# Mutating a helical minibinder against an Altibacter adhesin domain

The target was an adhesin domain-containing protein from Altibacter, and the sequence used may represent a single domain of it.

Target sequence: MTAQKILEKEWAATGMHSVILQSDVLYNVQIFSEEVNTISLLTTIEGETFENVLIEATEKAGVLHLSLGYSPFFIPENDKLAAHKVLGIEMVLRVPKDFSVSVQSALASVMAKGTFTHLEVALAQGDCEVFQFLGNATLQTLTGAIMVYAKQGVSGIATSQTGEVLNVLPANGDYKIHAESRTGTIQLLQTK

The site combined strands and loops, with small and hydrophobic residues lying among polar and charged ones. The starting design, a 91-residue minibinder, met it mainly with helices 2 and 4.

Starting sequence: MSEEERDALGLTPEERAERQEKIMKGINLADRILDDPERAGLTPEEFRAVFEEQFAELDRANGFGPSFRKLLRDVFEFKLQMREKELARAQ

A model of the two together, with the target as the first chain:
Amino acid sequence: MTAQKILEKEWAATGMHSVILQSDVLYNVQIFSEEVNTISLLTTIEGETFENVLIEATEKAGVLHLSLGYSPFFIPENDKLAAHKVLGIEMVLRVPKDFSVSVQSALASVMAKGTFTHLEVALAQGDCEVFQFLGNATLQTLTGAIMVYAKQGVSGIATSQTGEVLNVLPANGDYKIHAESRTGTIQLLQTK
Amino acid sequence: MSEEERDALGLTPEERAERQEKIMKGINLADRILDDPERAGLTPEEFRAVFEEQFAELDRANGFGPSFRKLLRDVFEFKLQMREKELARAQ
Repeated sequence: MTAQKILEKEWAATGMHSVILQSDVLYNVQIFSEEVNTISLLTTIEGETFENVLIEATEKAGVLHLSLGYSPFFIPENDKLAAHKVLGIEMVLRVPKDFSVSVQSALASVMAKGTFTHLEVALAQGDCEVFQFLGNATLQTLTGAIMVYAKQGVSGIATSQTGEVLNVLPANGDYKIHAESRTGTIQLLQTK
Repeated sequence: MSEEERDALGLTPEERAERQEKIMKGINLADRILDDPERAGLTPEEFRAVFEEQFAELDRANGFGPSFRKLLRDVFEFKLQMREKELARAQ
């Protein structure tokens, strides 16, 4: 059994409309749009050096900017037996309904659910999966798959340079998904 | 969970820790190249050439396998694309 640490942070949603999350150390991110009045972030860190993980948060012009990295004073245990290190970092982000959320990550896979003014996800090999979606979205991967289950009223445009694309959404609607990948598969589907 | 328990990639906790350390070395390399003010004017092709030269040294020091080299190259390519998009938005 490896050690785990759970870090919880909350921000008032008053005057806020967007969250931007940028990190190269995340493994998995889940994003929920819910009927709440707060922005909440739950971070699960596997490994015993979890106190060296730094979450930086700044609030400016209604936007909460979140970044995750290692503390600049962290001294790696390279000269010791390599046990009990940080093995993985996962996040669950909960935001008020109709918030905008942007996630950019070189390593993570993302799952999102709910209603967003704008959902932006940019990934490399990680997959992007969105459920019960209503709103606008810009989704891109390098090789990861993109799958969206959208509610009525959402239109979609999907392009993959070499991957397969299945898009059953109408070309026109009040809301629009733009999905693209270099080599990943893309599926834009309807939910009920 | 036991120390022998493997994750979805088939890795023990010790193997996951080693993988994470090597990933961070690759990310740090990408950032040093892409964020260097003296290289701000390079084209994407020139950035790729610089990365490959320095990545060869990192690979030699760490002994990456083929899948891992592809992972780190994809990380660099992703970060390069995000940099290019950011520059285009600043126009």

All structures and changes in binding came from computation, and none was measured. Each variant was built on and compared with the template, meaning the best design up to that point. Mutations always refer to the binder.

## 1. Ser2Leu/Gln20Ile

Ser2Leu/Gln20Ile scored below the starting design. Binder Ser2, in the N-terminal loop, had made no stable target contact, while Gln20 on helix 2 only grazed target Val86 and Leu87. With both polar side chains made hydrophobic, the binder could not be placed reliably, and the loss could not be traced to either mutation.

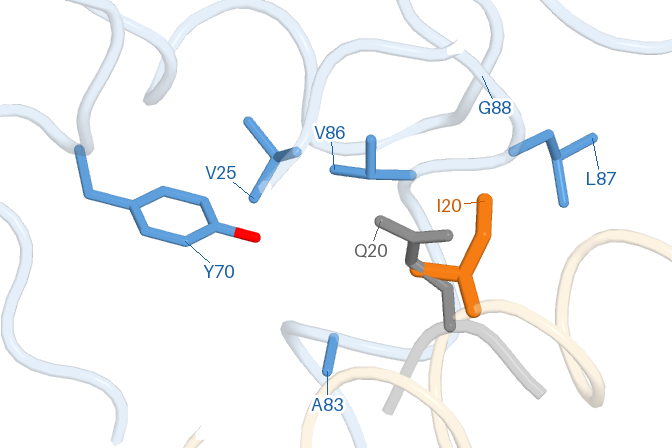
Gln20Ile near target Val25, Val86 and Leu87, with the old side chain in gray, the new one in orange and target residues in blue. In every panel, a dashed line is a polar contact in that particular model; the discussion ignores those that don't recur across predictions.

## 2. Arg16Tyr/Phe78Asn

Computed binding fell steeply with Arg16Tyr/Phe78Asn. On helix 2, Arg16 had formed a salt bridge with target Glu46 and rested against Leu87. On helix 4, Phe78 had covered target Gln104 to Ala106 and Ala122 to Leu123 and Ala124. The variant had no dependable docked structure. Replacing that broad ring with a small amide was a plausible cause, though the mutations were not separated.

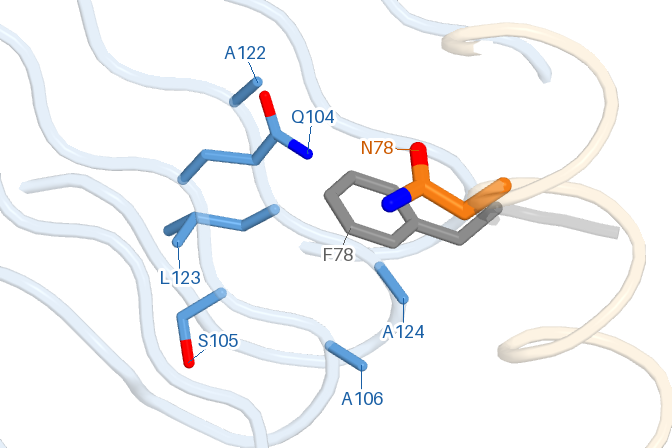
Phe78Asn, with the variant overlaid on the template's pose, beside target Gln104 to Ala106 and Ala122 to Ala124.

## 3. Arg16Met

Arg16Met was predicted to bind better and became the template. Methionine gave up the salt bridge to target Glu46 and kept only light contact with Leu87, so the salt bridge appeared dispensable. An uncharged, flexible chain may suit the neighborhood of a leucine, but the contacts alone did not explain the gain.

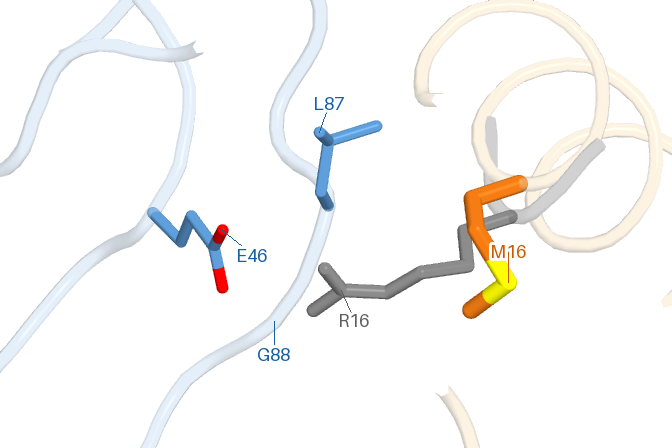
Arg16Met beside target Glu46, Leu87 and Gly88.

## 4. Ala17Arg/Met24Leu

The helix 2 pair Ala17Arg/Met24Leu underperformed the template in silico. Binder Ala17 had lain against target Lys85, whereas arginine formed a salt bridge with Glu48. Binder Met24 had touched target Val25 and Tyr70, whereas leucine met Lys85. Binder Pro13 also lost target Thr2. The new ion pair apparently did not make up for the rearranged packing.

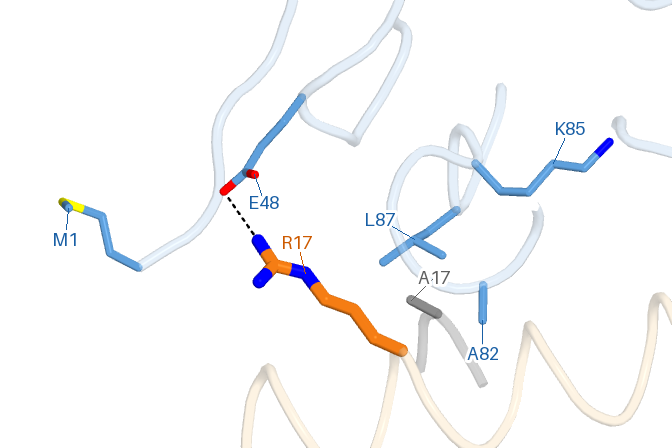
Ala17Arg with target Glu48, Lys85 and Leu87.

## 5. Pro13Phe

Pro13Phe was expected to be a weaker binder. The proline, early in helix 2, had touched target Thr2, and phenylalanine extended that contact to target Met1 and Leu87. The extra contact did not explain the decline. Proline restrains the backbone and often suits the beginning of a helix, so its value may have been structural.

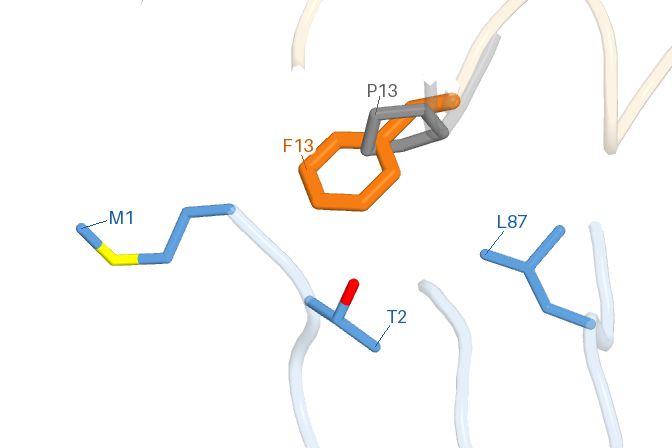
Pro13Phe against target Met1, Thr2 and Leu87.

## 6. Ile27Leu

With Ile27Leu, the design scored far below the template. Ile27, on helix 2, had sat against target Asp24, and the leucine variant settled into no trustworthy pose. The two side chains are similar in size and hydrophobicity but branch at different carbons, which suggested that shape mattered here.

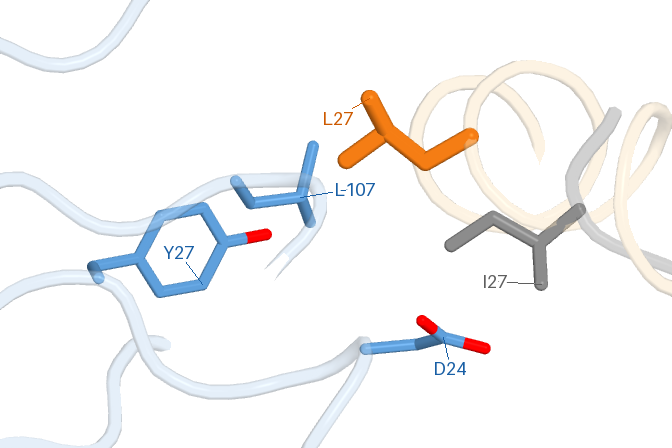
Ile27Leu, overlaid on the template's pose, near target Asp24, Tyr27 and Leu107.

## 7. Asp74Glu/Met82Val

Asp74Glu/Met82Val, both on helix 4, was predicted to bind much worse. Asp74 had hydrogen-bonded to target Gln125, while the longer glutamate only brushed Ala124, Gln125, Leu142 and Thr143. Met82 had spanned target Gln104 and Ala122, but the shorter valine reached only Gln104. Binder Val75 also lost target Ala106. Either change in length could have loosened the seating of this helix.

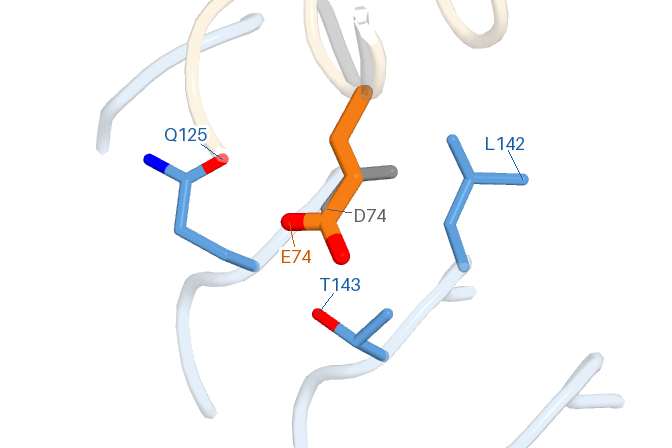
Asp74Glu near target Gln125, Leu142 and Thr143.

## 8. Glu18Arg/Lys70Glu

Computed binding went up with Glu18Arg/Lys70Glu, and both mutations were carried forward. Position 18, on helix 2, had no lasting target contact with either side chain. On helix 4, Lys70 had skimmed target Gln125 and Thr143, and glutamate skimmed only Gln125. These charge reversals may have acted through longer-range electrostatics or the binder's own stability, since direct contacts offered no explanation.

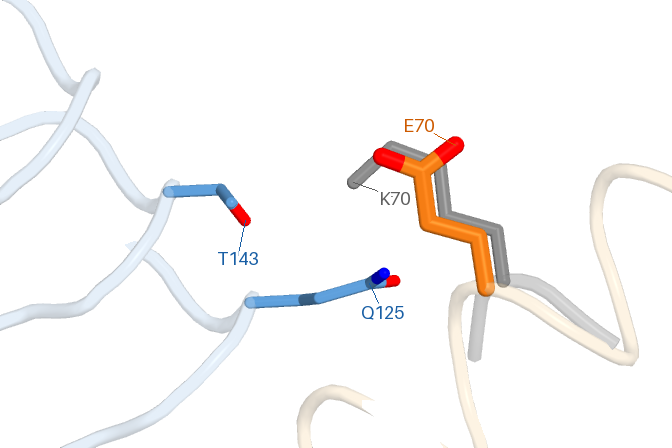
Lys70Glu near target Gln125 and Thr143.

## 9. Ile27Phe

Ile27Phe underperformed by a wide margin in silico. The ring touched target Asp24 and Leu107, as isoleucine did in this template, but other contacts disappeared. Binder Ile23 left target Leu107, binder Met24 left Val25, and binder Met1 lost its backbone hydrogen bond to Tyr27. As with leucine, a differently shaped hydrophobe seemed to fit poorly, here perhaps by displacing helix 2.

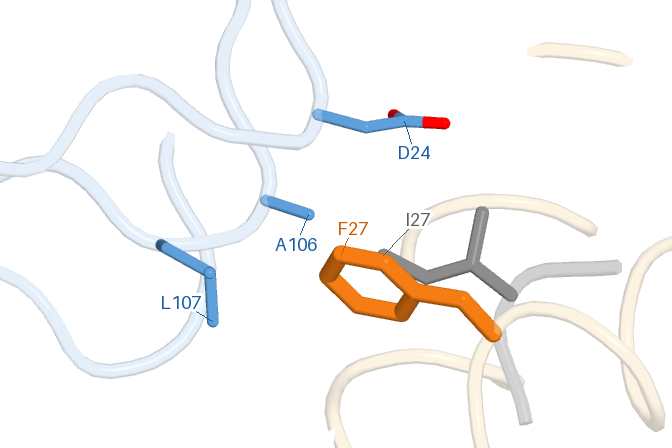
Phe replacing Ile27, against target Asp24, Ala106 and Leu107.

## 10. Phe78Tyr

Phe78Tyr was expected to be a much weaker binder. Tyrosine kept most of the phenylalanine's contacts and hydrogen-bonded to the backbone of target Ser105 and Ala122. Binder Gln20 also gained a hydrogen bond to the backbone of target Leu87. However, both the ring and binder Met82 lost target Gln104. The added hydroxyl may have crowded a close-fitting site, or cost more to strip of water than its bonds repaid.

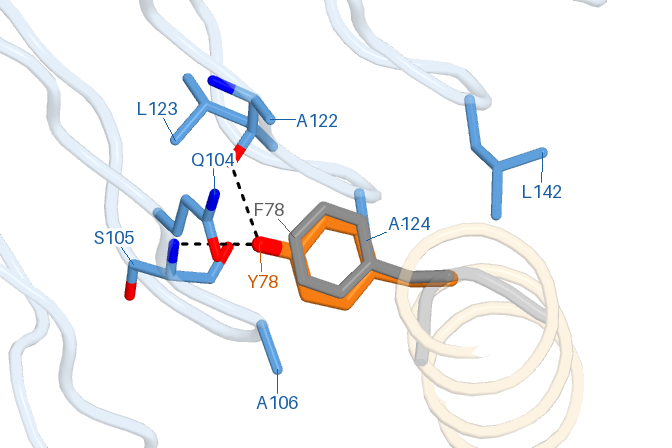
Phe78Tyr among target Gln104 to Ala106, Ala122 to Ala124 and Leu142.

## 11. Glu21Leu

Glu21Leu scored about level with the template and was not kept. Glu21, on helix 2, had no consistent partner on the target. Leucine reached target Pro76, Ala82 and Lys85, while binder Met1 lost its backbone hydrogen bond to target Tyr27. Added hydrophobic contact with this part of the target brought no net predicted benefit.

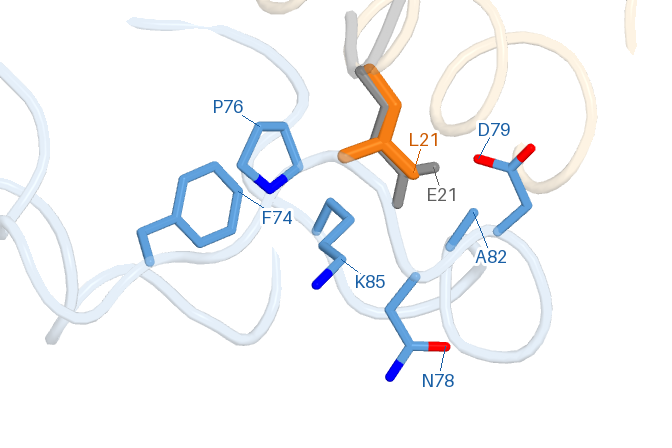
Glu21Leu near target Pro76, Ala82 and Lys85.

## 12. Asp74Lys/Phe78Ser

Asp74Lys/Phe78Ser sent computed binding sharply down. In this template, Asp74 had a hydrogen bond to target Gln125 and a salt bridge with Arg182, and Phe78 filled its usual site one helical turn away. No reliable complex emerged for the variant. Lysine would put a positive charge near the target arginine, and serine would leave the aromatic site largely empty, so either could have contributed.

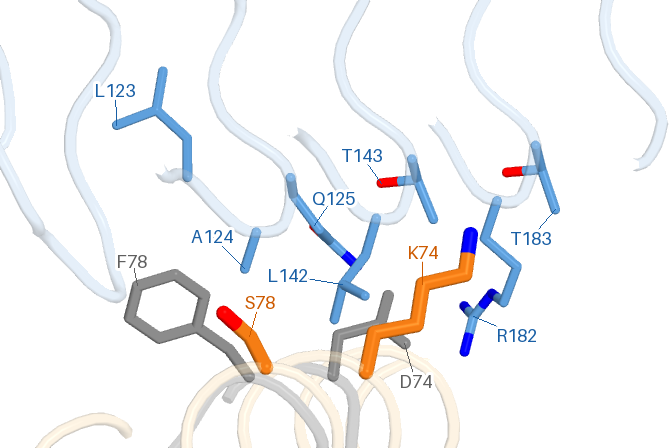
Asp74Lys/Phe78Ser, overlaid on the template's pose, near target Leu123, Ala124, Gln125, Leu142 and Arg182.

## 13. Ile27Asn/Arg89Ile

The Ile27Asn/Arg89Ile variant scored well below the template. Asparagine lost target Leu107 and hardly reached Asp24, while isoleucine at 89, late in helix 4, gave up a salt bridge with target Glu120. Binder Met24 shifted from target Val25 to Phe74 and Pro76, binder Met1 lost its hydrogen bond to Tyr27, and binder Gln20 gained one to the Leu87 backbone. This again suggested that helix 2 relied on Ile27, although the lost salt bridge may also have counted.

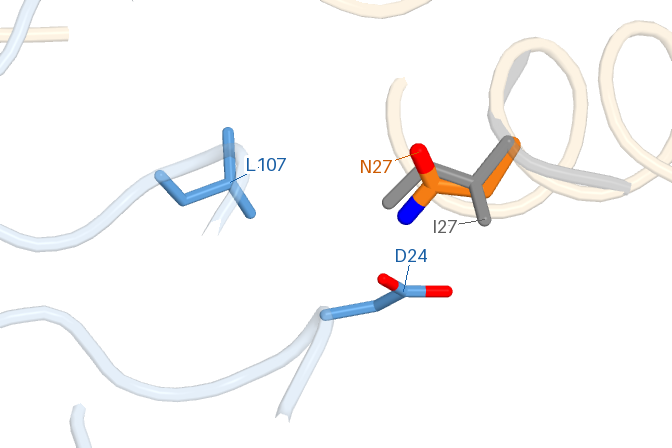
Ile27Asn beside target Asp24 and Leu107.

## 14. Met1Phe/Phe78Ala

Met1Phe/Phe78Ala was predicted to bind far worse. Binder Met1, in the terminal loop, had lain against target Tyr27 and made a backbone hydrogen bond to it. The variant's position on the target was too uncertain for contacts to be read. Alanine could replace little of the Phe78 ring's surface, the likelier cause given the earlier results, but Met1Phe was not tested alone.

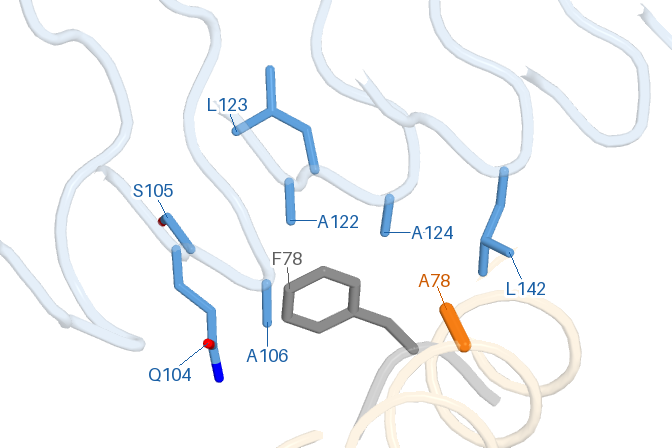
Phe78Ala, overlaid on the template's pose, facing target Gln104 to Ala106, Ala122 to Ala124 and Leu142.

## 15. Leu71Tyr

Computed binding went down with Leu71Tyr. Leu71, on helix 4, had rested against target Gln125, and tyrosine reached Leu107 as well. Meanwhile, binder Val75 lost target Ala106 and binder Met1 lost its hydrogen bond to Tyr27. The larger ring may have made its new contact at the expense of the fit next door.

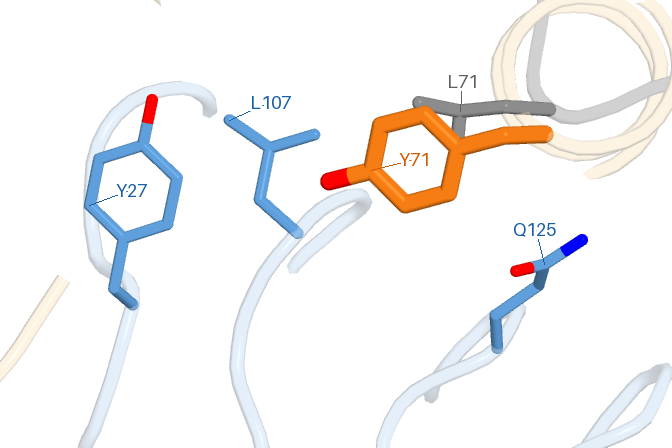
Leu71Tyr with target Tyr27, Leu107 and Gln125.

## 16. Glu70Lys/Gln81Trp

Glu70Lys/Gln81Trp outperformed the template in silico and replaced it. The restored Lys70 made only glancing contact with target Gln125 and Thr143. Farther along helix 4, Gln81 had scarcely reached target Leu142, whereas tryptophan lay across Gln140, Thr141, Leu142 and Glu180. A broad indole can cover both a leucine and the aliphatic parts of polar side chains, making it the likelier source of the gain, though it was not isolated.

The salt bridge with target Arg182 passed from binder Asp74 to Glu77, and Asp74 gained contact with Leu142. The improvement came despite binder Arg48 approaching the like-charged Arg182 and binder Met1 losing its hydrogen bond to Tyr27.

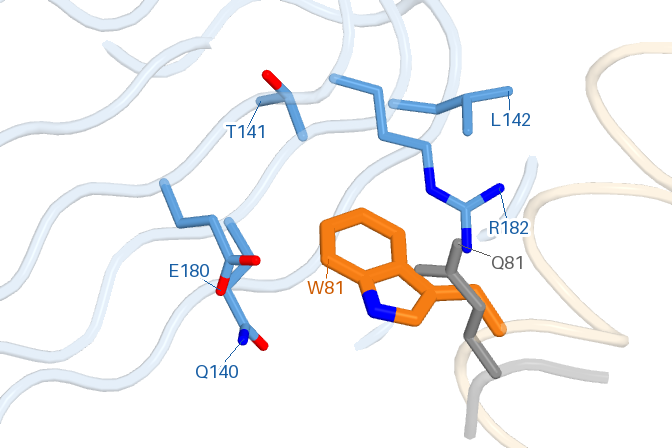
Gln81Trp with target Gln140, Thr141, Leu142, Glu180 and Arg182.

## 17. Asp31Asn/Trp81Gln

Asp31Asn/Trp81Gln fell far below the new template in predicted binding. On helix 2, asparagine turned a like-charge approach to target Asp24 into a hydrogen bond, which looked chemically favorable. Glutamine at 81, however, only grazed target Leu142 and Arg182. Binder Glu77 gained packing against Arg182, and binder Ala17 lost target Lys85. Removing the indole probably dominated, but the separate effect of Asp31Asn remained unknown.

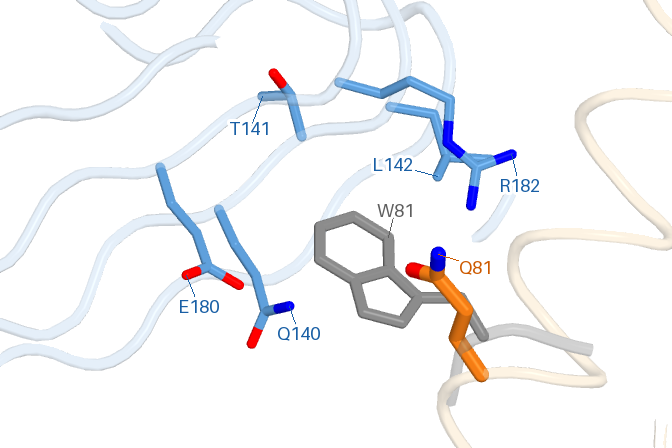
Trp81Gln beside target Gln140, Thr141, Leu142, Glu180 and Arg182.

## 18. Glu77Ile/Trp81Tyr

Glu77Ile/Trp81Tyr was expected to bind more weakly than the template. Isoleucine kept the contact with target Leu142 but could not form Glu77's salt bridge with Arg182. Tyrosine hydrogen-bonded to target Gln140 without reproducing the tryptophan's broad packing. Either loss could have accounted for the decline.

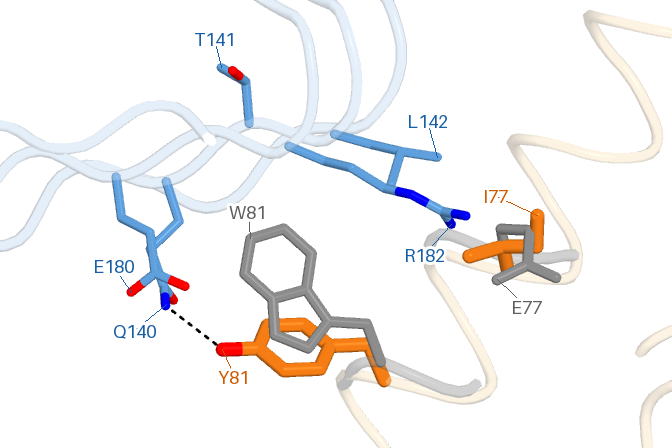
Glu77Ile/Trp81Tyr near target Gln140, Thr141, Leu142, Glu180 and Arg182.

## The best design and what the target favors

Variant 16 was the best overall. It carried Arg16Met/Glu18Arg/Gln81Trp, with position 70 back at lysine. It was predicted to bind far better than the starting design, and its interface was modelled with confidence.

Final sequence: MSEEERDALGLTPEEMARRQEKIMKGINLADRILDDPERAGLTPEEFRAVFEEQFAELDRANGFGPSFRKLLRDVFEFKLWMREKELARAQ

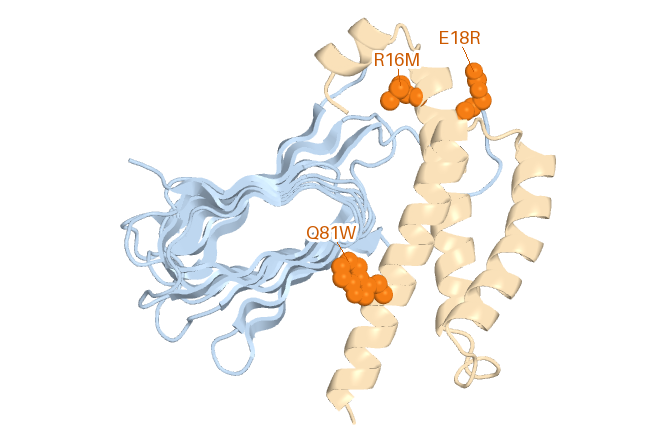
The final complex, with the target in pale blue, the binder in pale orange and side chains that differ from the start as orange spheres.

On helix 4, the predictions favored phenylalanine at binder position 78, over target Gln104 to Ala106 and Ala122 to Ala124, where even an added hydroxyl was costly. They also favored designs with tryptophan at 81, covering target Gln140 to Leu142 and Glu180. Around these rings, the preferred designs kept Leu71 and the short, acidic Asp74 at target Gln125, Glu77 opposite Arg182, and the long Met82 across Gln104 and Ala122. The evidence for positions 74, 77, 81 and 82 came only from paired mutations.

On helix 2, the predictions favored isoleucine at 27, against target Asp24 and Leu107, along with proline at 13 and methionine over arginine at 16. They argued against reshaping Ile27, shrinking Phe78, or placing aromatic rings at 13 and 71. New hydrogen bonds, salt bridges and hydrophobic contacts were no guarantee of better computed binding, particularly when existing packing was lost in exchange.